Designing a minibinder against RaiA

The target is the bacterial ribosome-associated translation inhibitor RaiA.

Target sequence: MELRISARHFELEPEVKEYAEEKIMQLKKFFPDRKNKEEKFIDASLVLTLEKHRHRAELYLSIPGKKMFTKSETKDIYASIDEVSHKMERMIRDYLDKLNHHKKSVSKEMKRKEFVGEEEI

Starting binder sequence: QLRRFTREEKRELRREAAEVSERLSESARRFVRTTTDEILDPPPEEAEEQLEFFYRLFYADDPEVFDDDVTDPEARLRVVRRFREHLRRLAQ

Structure prediction before any mutation:
């Protein structure tokens, strides 16, 4: 996973950059190493902006088959980084669950009848 | 207004993407195919958002490029240029 971090309207302190790198790079765990050469296709960009006294974090993630974006704005840069990381994790889990649900839905439809209408797609 | 690609520019990038895709897994082929289409032929209502996404994704760490106006005609060419660099790395 390649991660780019930038700061707008303020200087990014090394401690904050290191925290963000560690926090965002944890998202790699959702893309297991069965095909390690596929990590080259995971790109992330974190943009940190200071306006007045609030820190906006914007997180862009591109993975095979999906582009994702989320943002957060708080008075605390660490909280903003935490929140975008947590939101992105939820989005990744939701996406992966939809992929798995689609596969299960096809298999389930072959053997189950109690799902009526709304479960087919 | 966003820069339109010529027919030849589109054909050239698609050819490179297809060549790389022959050596890739199914998920990696999907990434290359989807990204190529989103760069070259985005839905008109999404075109500026798609360009913004790729510009922020590829150039966030380049202060000379990142702060450029995303509506600049050159912005699309920069995105294509960076995507080709990715394709070449994939082709090894």
């Amino acid at each position: 996973m390649e991660l780019r971090i930038s700061a707008r309207h303020f200087e990014l302190e090394p401690e904050v950059k290191e925290y963000a790198e560690e926090k965002i790079m944890q998202l790699k765990k959702f893309f297991p190493d069965r095909k390690n050469k596929e990590e080259k296709f995971i790109d992330a960009s974190l943009v940190l902006t200071l306006e007045k006294h609030r820190h906006r974090a914007e997180l862009y993630l591109s993975i095979p088959g999906k582009k994702m974006f989320t943002k957060s704005e708080t008075k605390d840069i660490y909280a903003s980084i935490d929140e975008v990381s947590h939101k992105m994790e939820r989005m990744i889990r939701d996406y992966l669950d939809k992929l798995n649900h689609h596969k299960k839905s096809v298999s389930k439809e072959m053997k189950r009848k109690e799902f009526v209408g709304e479960e087919e797609i | 207004q966003l820069r339109r690609f010529t027919r030849e520019e589109k054909r050239e990038l698609r050819r490179e993407a297809a060549e790389v895709s022959e050596r890739l897994s199914e998920s990696a082929r999907r990434f290359v195919r989807t990204t190529t289409d989103e760069i070259l032929d985005p839905p008109p209502e999404e075109a500026e958002e798609q360009l913004e996404f790729f510009y922020r994704l590829f150039y966030a760490d380049d202060p000379e490029v990142f702060d450029d106006d995303v509506t600049d005609p050159e912005a699309r060419l920069r995105v294509v240029r960076r995507f080709r660099e990715h394709l070449r790395r994939l082709a090894q």

However plausible they look, all structures and binding effects described here are computed predictions, not measurements.

1. The edit R56Q, in helix 3, leaves the score about level, so the starting design remains the incumbent. Binder Arg56 sits near the like charge of target Arg8. Gln56 hydrogen-bonds to that arginine and keeps the contacts with target Ser45 and Tyr60, but binder Phe66 leaves target Val47. Gain and loss may cancel.

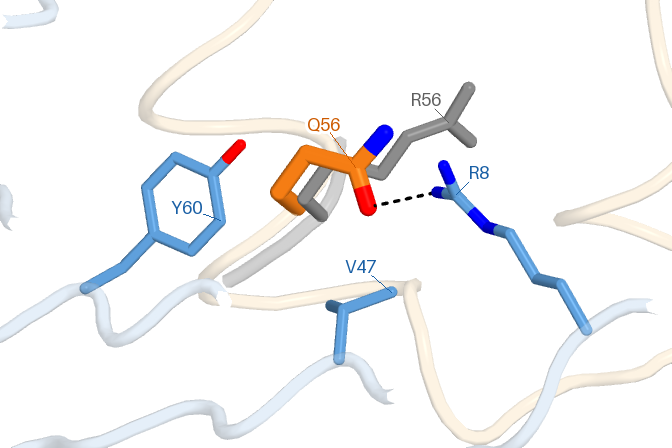
R56Q beside target Arg8, Val47 and Tyr60, with the old side chain gray, the new one orange and target residues blue. The close-ups each come from a single predicted structure, whose polar contacts are dashed; only those that persist from model to model count as bonds in the text.

2. H86K, in helix 4, gives a far better predicted binder and becomes the incumbent. The histidine only grazes target Glu2, Arg4 and Asp43. The lysine forms a salt bridge with target Asp43, lies against Phe41 and Asp43, and hydrogen-bonds to the Lys40 backbone. Its reach and positive charge probably suit this acidic spot.

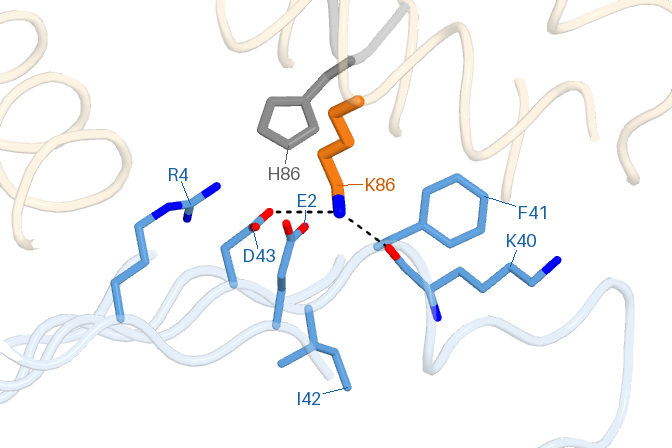
H86K with target Lys40, Phe41, Asp43 and their neighbors.

3. With the loop edit S25M, the design is far inferior by the score and is dropped. Binder Ser25 hardly meets target Asn36, yet the methionine variant cannot be placed reliably on the target. So faint a contact does not explain this; the loop may need a small residue to hold its shape.

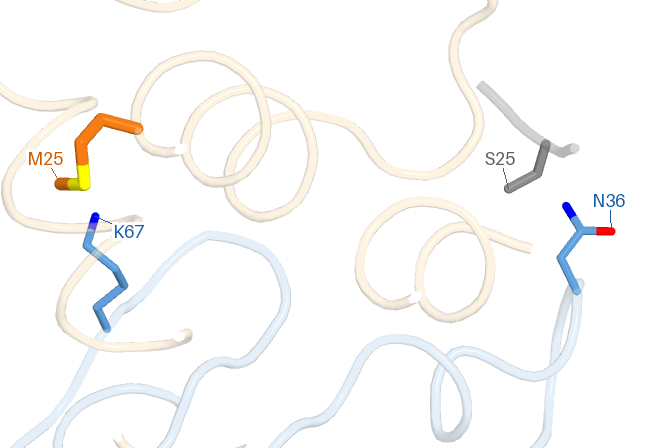
S25M laid onto the incumbent's pose, near target Asn36 and Lys67.

4. L57I, in helix 3, makes a poorer predicted binder, and the incumbent stands. Isoleucine keeps the backbone hydrogen bond to target Arg4 and the packing against Asp43 and Tyr60, but loses Ala44 and Ser62. Binder Lys86 also loses its packing. Branching closer to the backbone seems to fit these target strands less well.

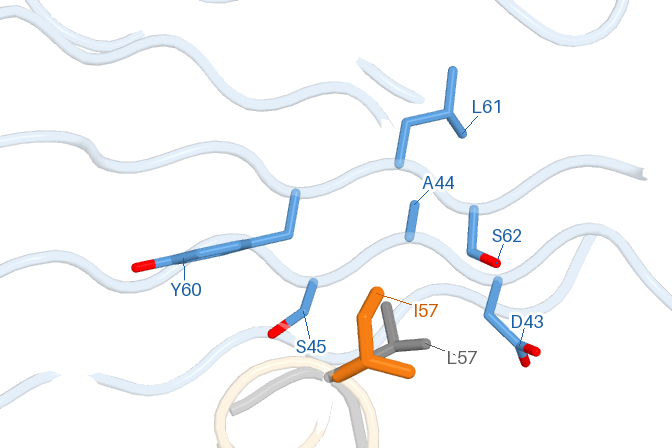
L57I against target Asp43, Ala44, Tyr60 and Ser62.

5. This step combines R23K in helix 1, L24V in the following loop and E38R in helix 2, and is far inferior by the score. Binder position 23 has no stable contact either way. Val24 loses leucine's contact with target Phe41, and Arg38 gives up the salt bridge to target Lys67. Binder Lys86 gains a bridge to target Glu2 but leaves Phe41. The charge reversal is a plausible cause, though not isolated, and none of the edits is kept.

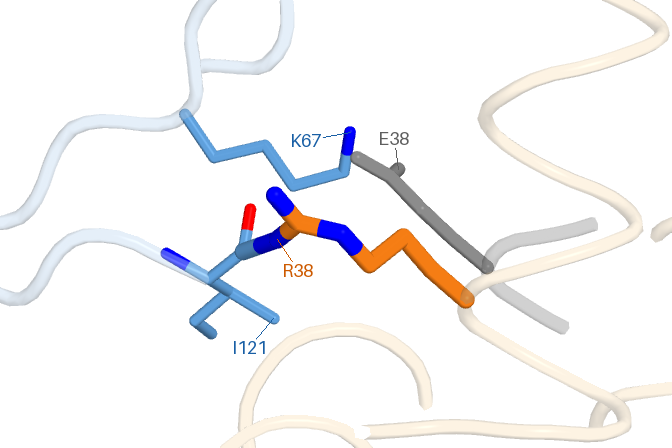
E38R with target Lys67 and Ile121.

6. S25K yields a far poorer predicted binder and is discarded. Serine's faint contact with target Asn36 again gives way to a complex with no dependable arrangement. Since a neutral and a charged long side chain both fail here, size or loop geometry is a likelier cause than charge.

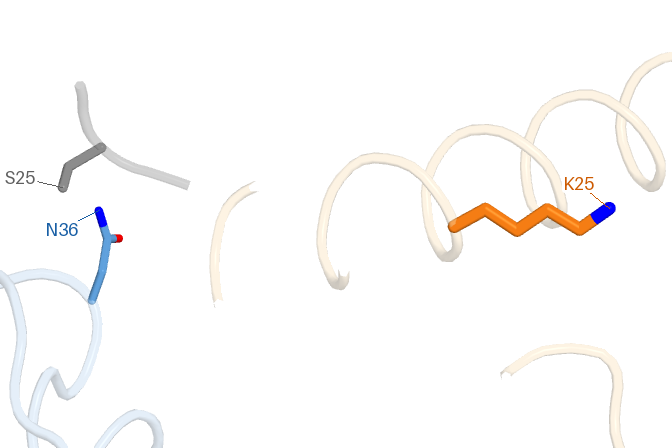
S25K laid onto the incumbent's pose, near target Asn36.

7. By the score, F53D in helix 3 is far inferior, so phenylalanine stays. Its ring rests against target Tyr60, Ser62, Lys67 and Met68, whereas the aspartate variant finds no convincing placement. A short, charged group presumably cannot replace that broad nonpolar surface and is costly to bury.

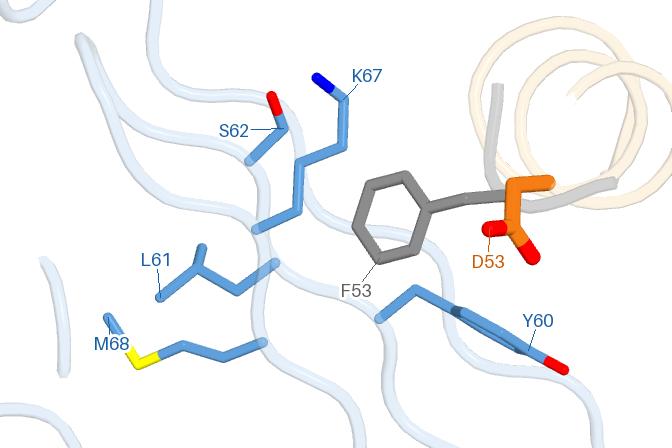
F53D with target Tyr60, Ser62, Lys67 and Met68.

8. Together, A28Q in helix 2, F54Y in helix 3 and the loop edit E64D give a better predicted binder, the new incumbent. Binder residue 28 still lies against target Phe41, residue 54 still lies against target Lys67, and residue 64 has no lasting contact before or after. The contacts neither explain the gain nor single out an edit.

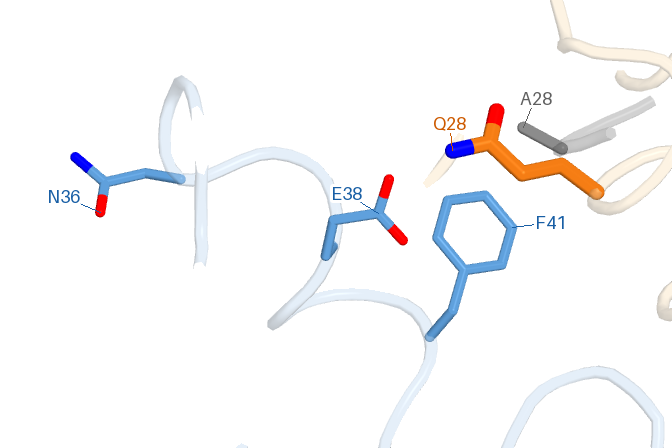
A28Q near target Asn36, Glu38 and Phe41.

9. R30E and F31W in helix 2, with the loop edit D67G, score about the same as the incumbent and are not adopted. Binder Trp31 keeps target Phe41 and Pro64, loses Ile63 and adds a hydrogen bond to Ser62. Gly67 forfeits a salt bridge to target Arg8, while binder position 30 stays unengaged. Binder Leu57 loses its backbone bond to target Arg4, and Lys86 its packing against target Asp43. These losses may offset the new bond.

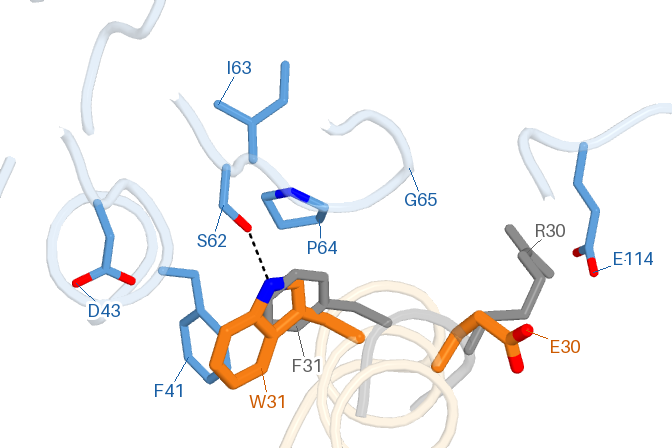
F31W and R30E, with target Phe41, Ser62, Ile63 and Pro64.

10. F31W and D67G return with the loop edit Y59A; the design is superior by the score and becomes the incumbent. Binder Trp31 now keeps target Phe41, Ile63 and Pro64, adds Asp43, and hydrogen-bonds to Ser62, which a phenylalanine ring cannot do. Position 59 has no stable contact either way, and the bridge from position 67 to target Arg8 goes again. Binder Ser27 gains a bond to the target Phe41 backbone and Arg30 meets target Pro64, although binder Leu24 and Leu57 each shed some packing. The difference from step 9 could come from keeping Arg30, introducing Ala59, or both.

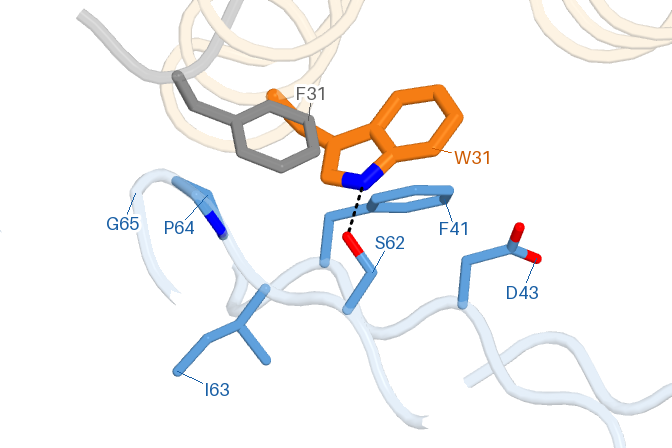
F31W among target Phe41, Asp43, Ser62, Ile63 and Pro64.

11. F53Y and R56Y in helix 3, plus L90W in helix 4, produce a far poorer predicted binder, and all are dropped. Binder Tyr53 hydrogen-bonds to the target Leu61 backbone but loses Ser62 and Phe69. Tyr56 removes the like-charge pairing with target Arg8 and reaches Val47, while Trp90 keeps leucine's contact with target Phe41. Binder Ser27, Arg30 and Trp31 all lose contacts, so the added bulk may unseat helix 2, though no single edit can be blamed.

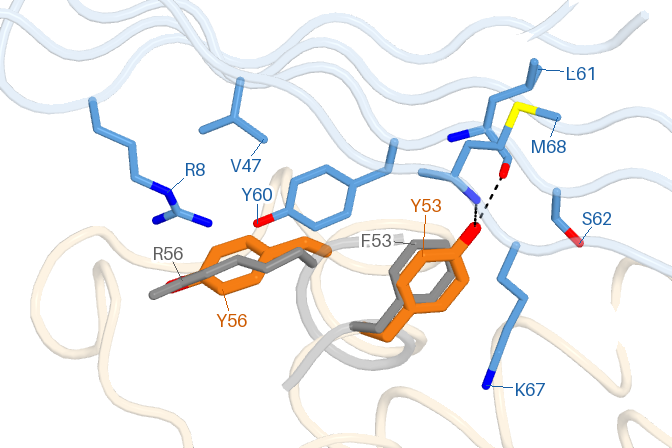
F53Y and R56Y with target Arg8, Val47, Tyr60 and Leu61.

12. The combination of S27H in helix 2, F58Q in helix 3 and the loop edit A60F is inferior by the score and is set aside. Binder His27 meets target Pro64, abandoning serine's contact with Lys40 and its bond to the Phe41 backbone. Binder positions 58 and 60 make little or no contact in either form. The pose shifts and Trp31 loses its bond to target Ser62, possibly because histidine is too large, though the other edits may contribute.

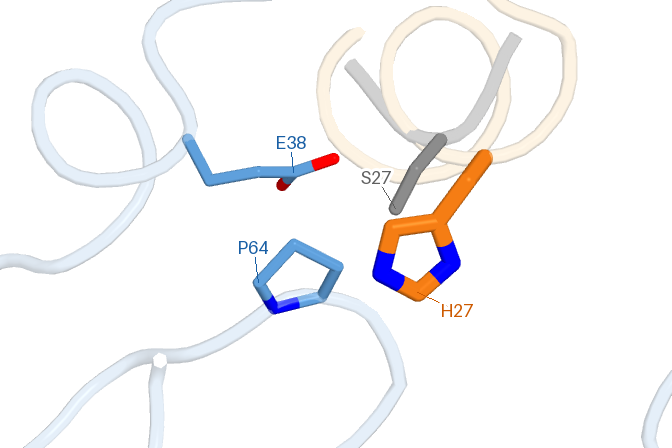
S27H near target Glu38 and Pro64, with the old binder laid onto the new pose.

13. Q28D alone is a poorer predicted binder, so Gln28 stays. The glutamine lies against target Phe41, whereas the aspartate forms a salt bridge with target Arg4 in a different pose. The new charge pair apparently does not repay the loss of the earlier arrangement.

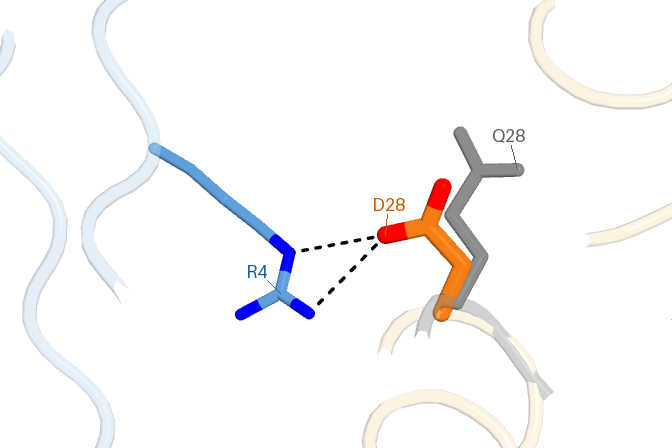
Q28D and target Arg4, with the old binder laid onto the new pose.

14. S27T, with R89Q and L90E in helix 4, is far inferior by the score, and the incumbent holds. Binder Thr27 leaves target Lys40 and Phe41 for Glu2, and Glu90 trades packing against target Phe41 for a salt bridge to Arg4. Position 89 stays unengaged. The pose shifts, costing binder Arg30 its packing and Trp31 its hydrogen bond. As in step 13, leaving target Phe41 may be the problem, but these edits are not separated.

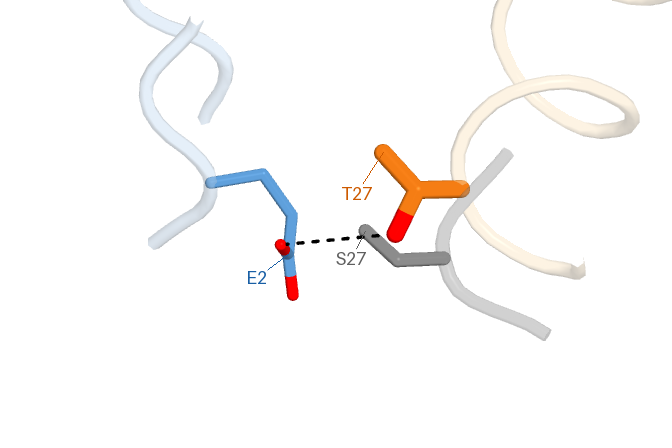
S27T and target Glu2, with the old binder laid onto the new pose.

15. The loop edit D62E makes a better predicted binder and is carried forward. Binder Asp62 has no persistent contact, whereas Glu62 makes a backbone hydrogen bond to target Arg8. The charge is unchanged, so the longer side chain may help indirectly, by letting the loop settle against the target strand.

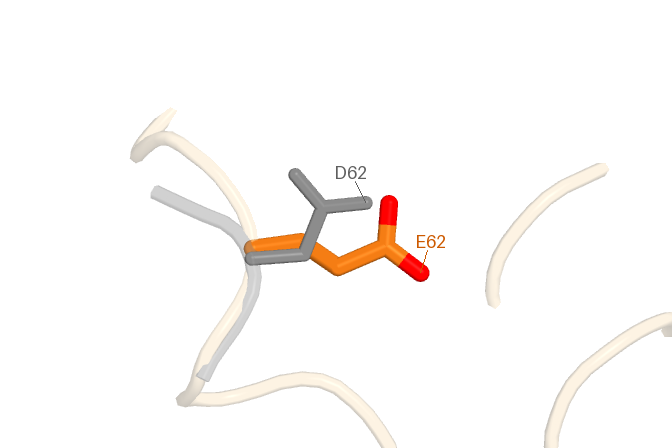
D62E, with no target residue close enough to be drawn.

16. E52R, in helix 3, is about equal by the score and is not kept. Neither side chain engages the target steadily. Elsewhere, binder Leu24, Gln28 and Gln50 gain contacts while Ser27, Arg30 and Trp31 lose some, in what appears to be an even trade.

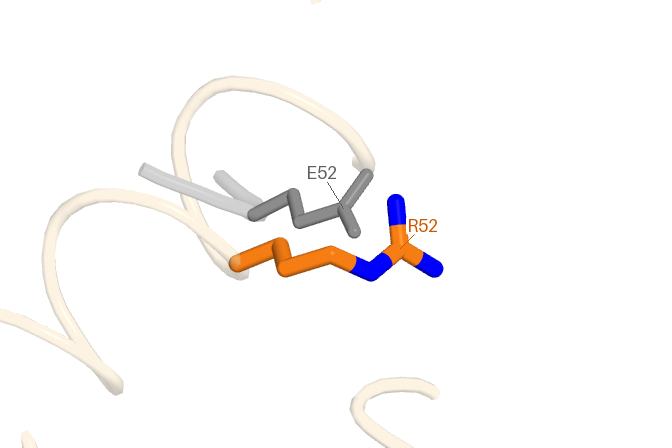
E52R, at a position too far from the target for any of its residues to be drawn.

The best design is the incumbent from step 15, a far better predicted binder than the start. It carries A28Q, F31W, F54Y, Y59A, D62E, E64D, D67G and H86K, and its interface is modelled with confidence.

Final binder sequence: QLRRFTREEKRELRREAAEVSERLSESQRRWVRTTTDEILDPPPEEAEEQLEFYYRLFAADEPDVFGDDVTDPEARLRVVRRFREKLRRLAQ

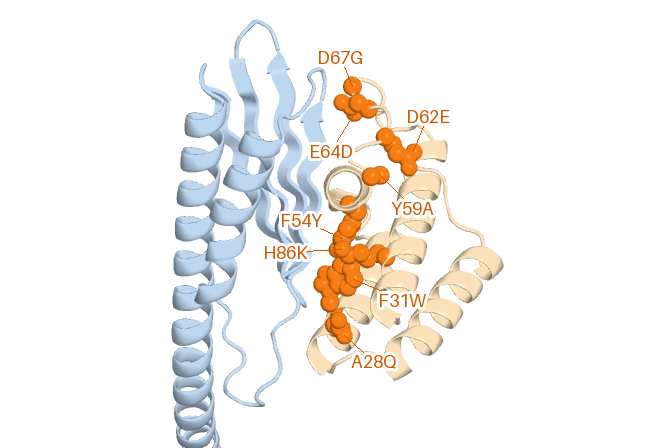
The whole final complex, with the target pale blue, the binder pale orange and side chains that differ from the start as orange spheres.

The predictions favor a binder that covers two neighboring target patches. Around target Phe41 and Pro64, binder Trp31 and Leu90 supply nonpolar surface, supported by Ser27, Gln28 and Arg30; the benefit of Trp31 and Gln28 is seen only alongside other edits. Around target Tyr60, the preference is for aromatic Phe53 and for leucine over isoleucine at binder position 57.

Among polar contacts, the clearest predicted gain comes from binder Lys86, which pairs with target Asp43 and Glu2 in the final model. Glutamate is favored over aspartate at binder position 62, where the loop meets target Arg8, and binder Glu38 keeps an acidic partner beside target Lys67.

The predictions disfavor long side chains at binder position 25, aspartate at 53, and combined aromatic substitutions at 53, 56 and 90. They also disfavor the designs with acidic residues at 28 or 90, which exchange packing against target Phe41 for a salt bridge to Arg4 in an altered pose.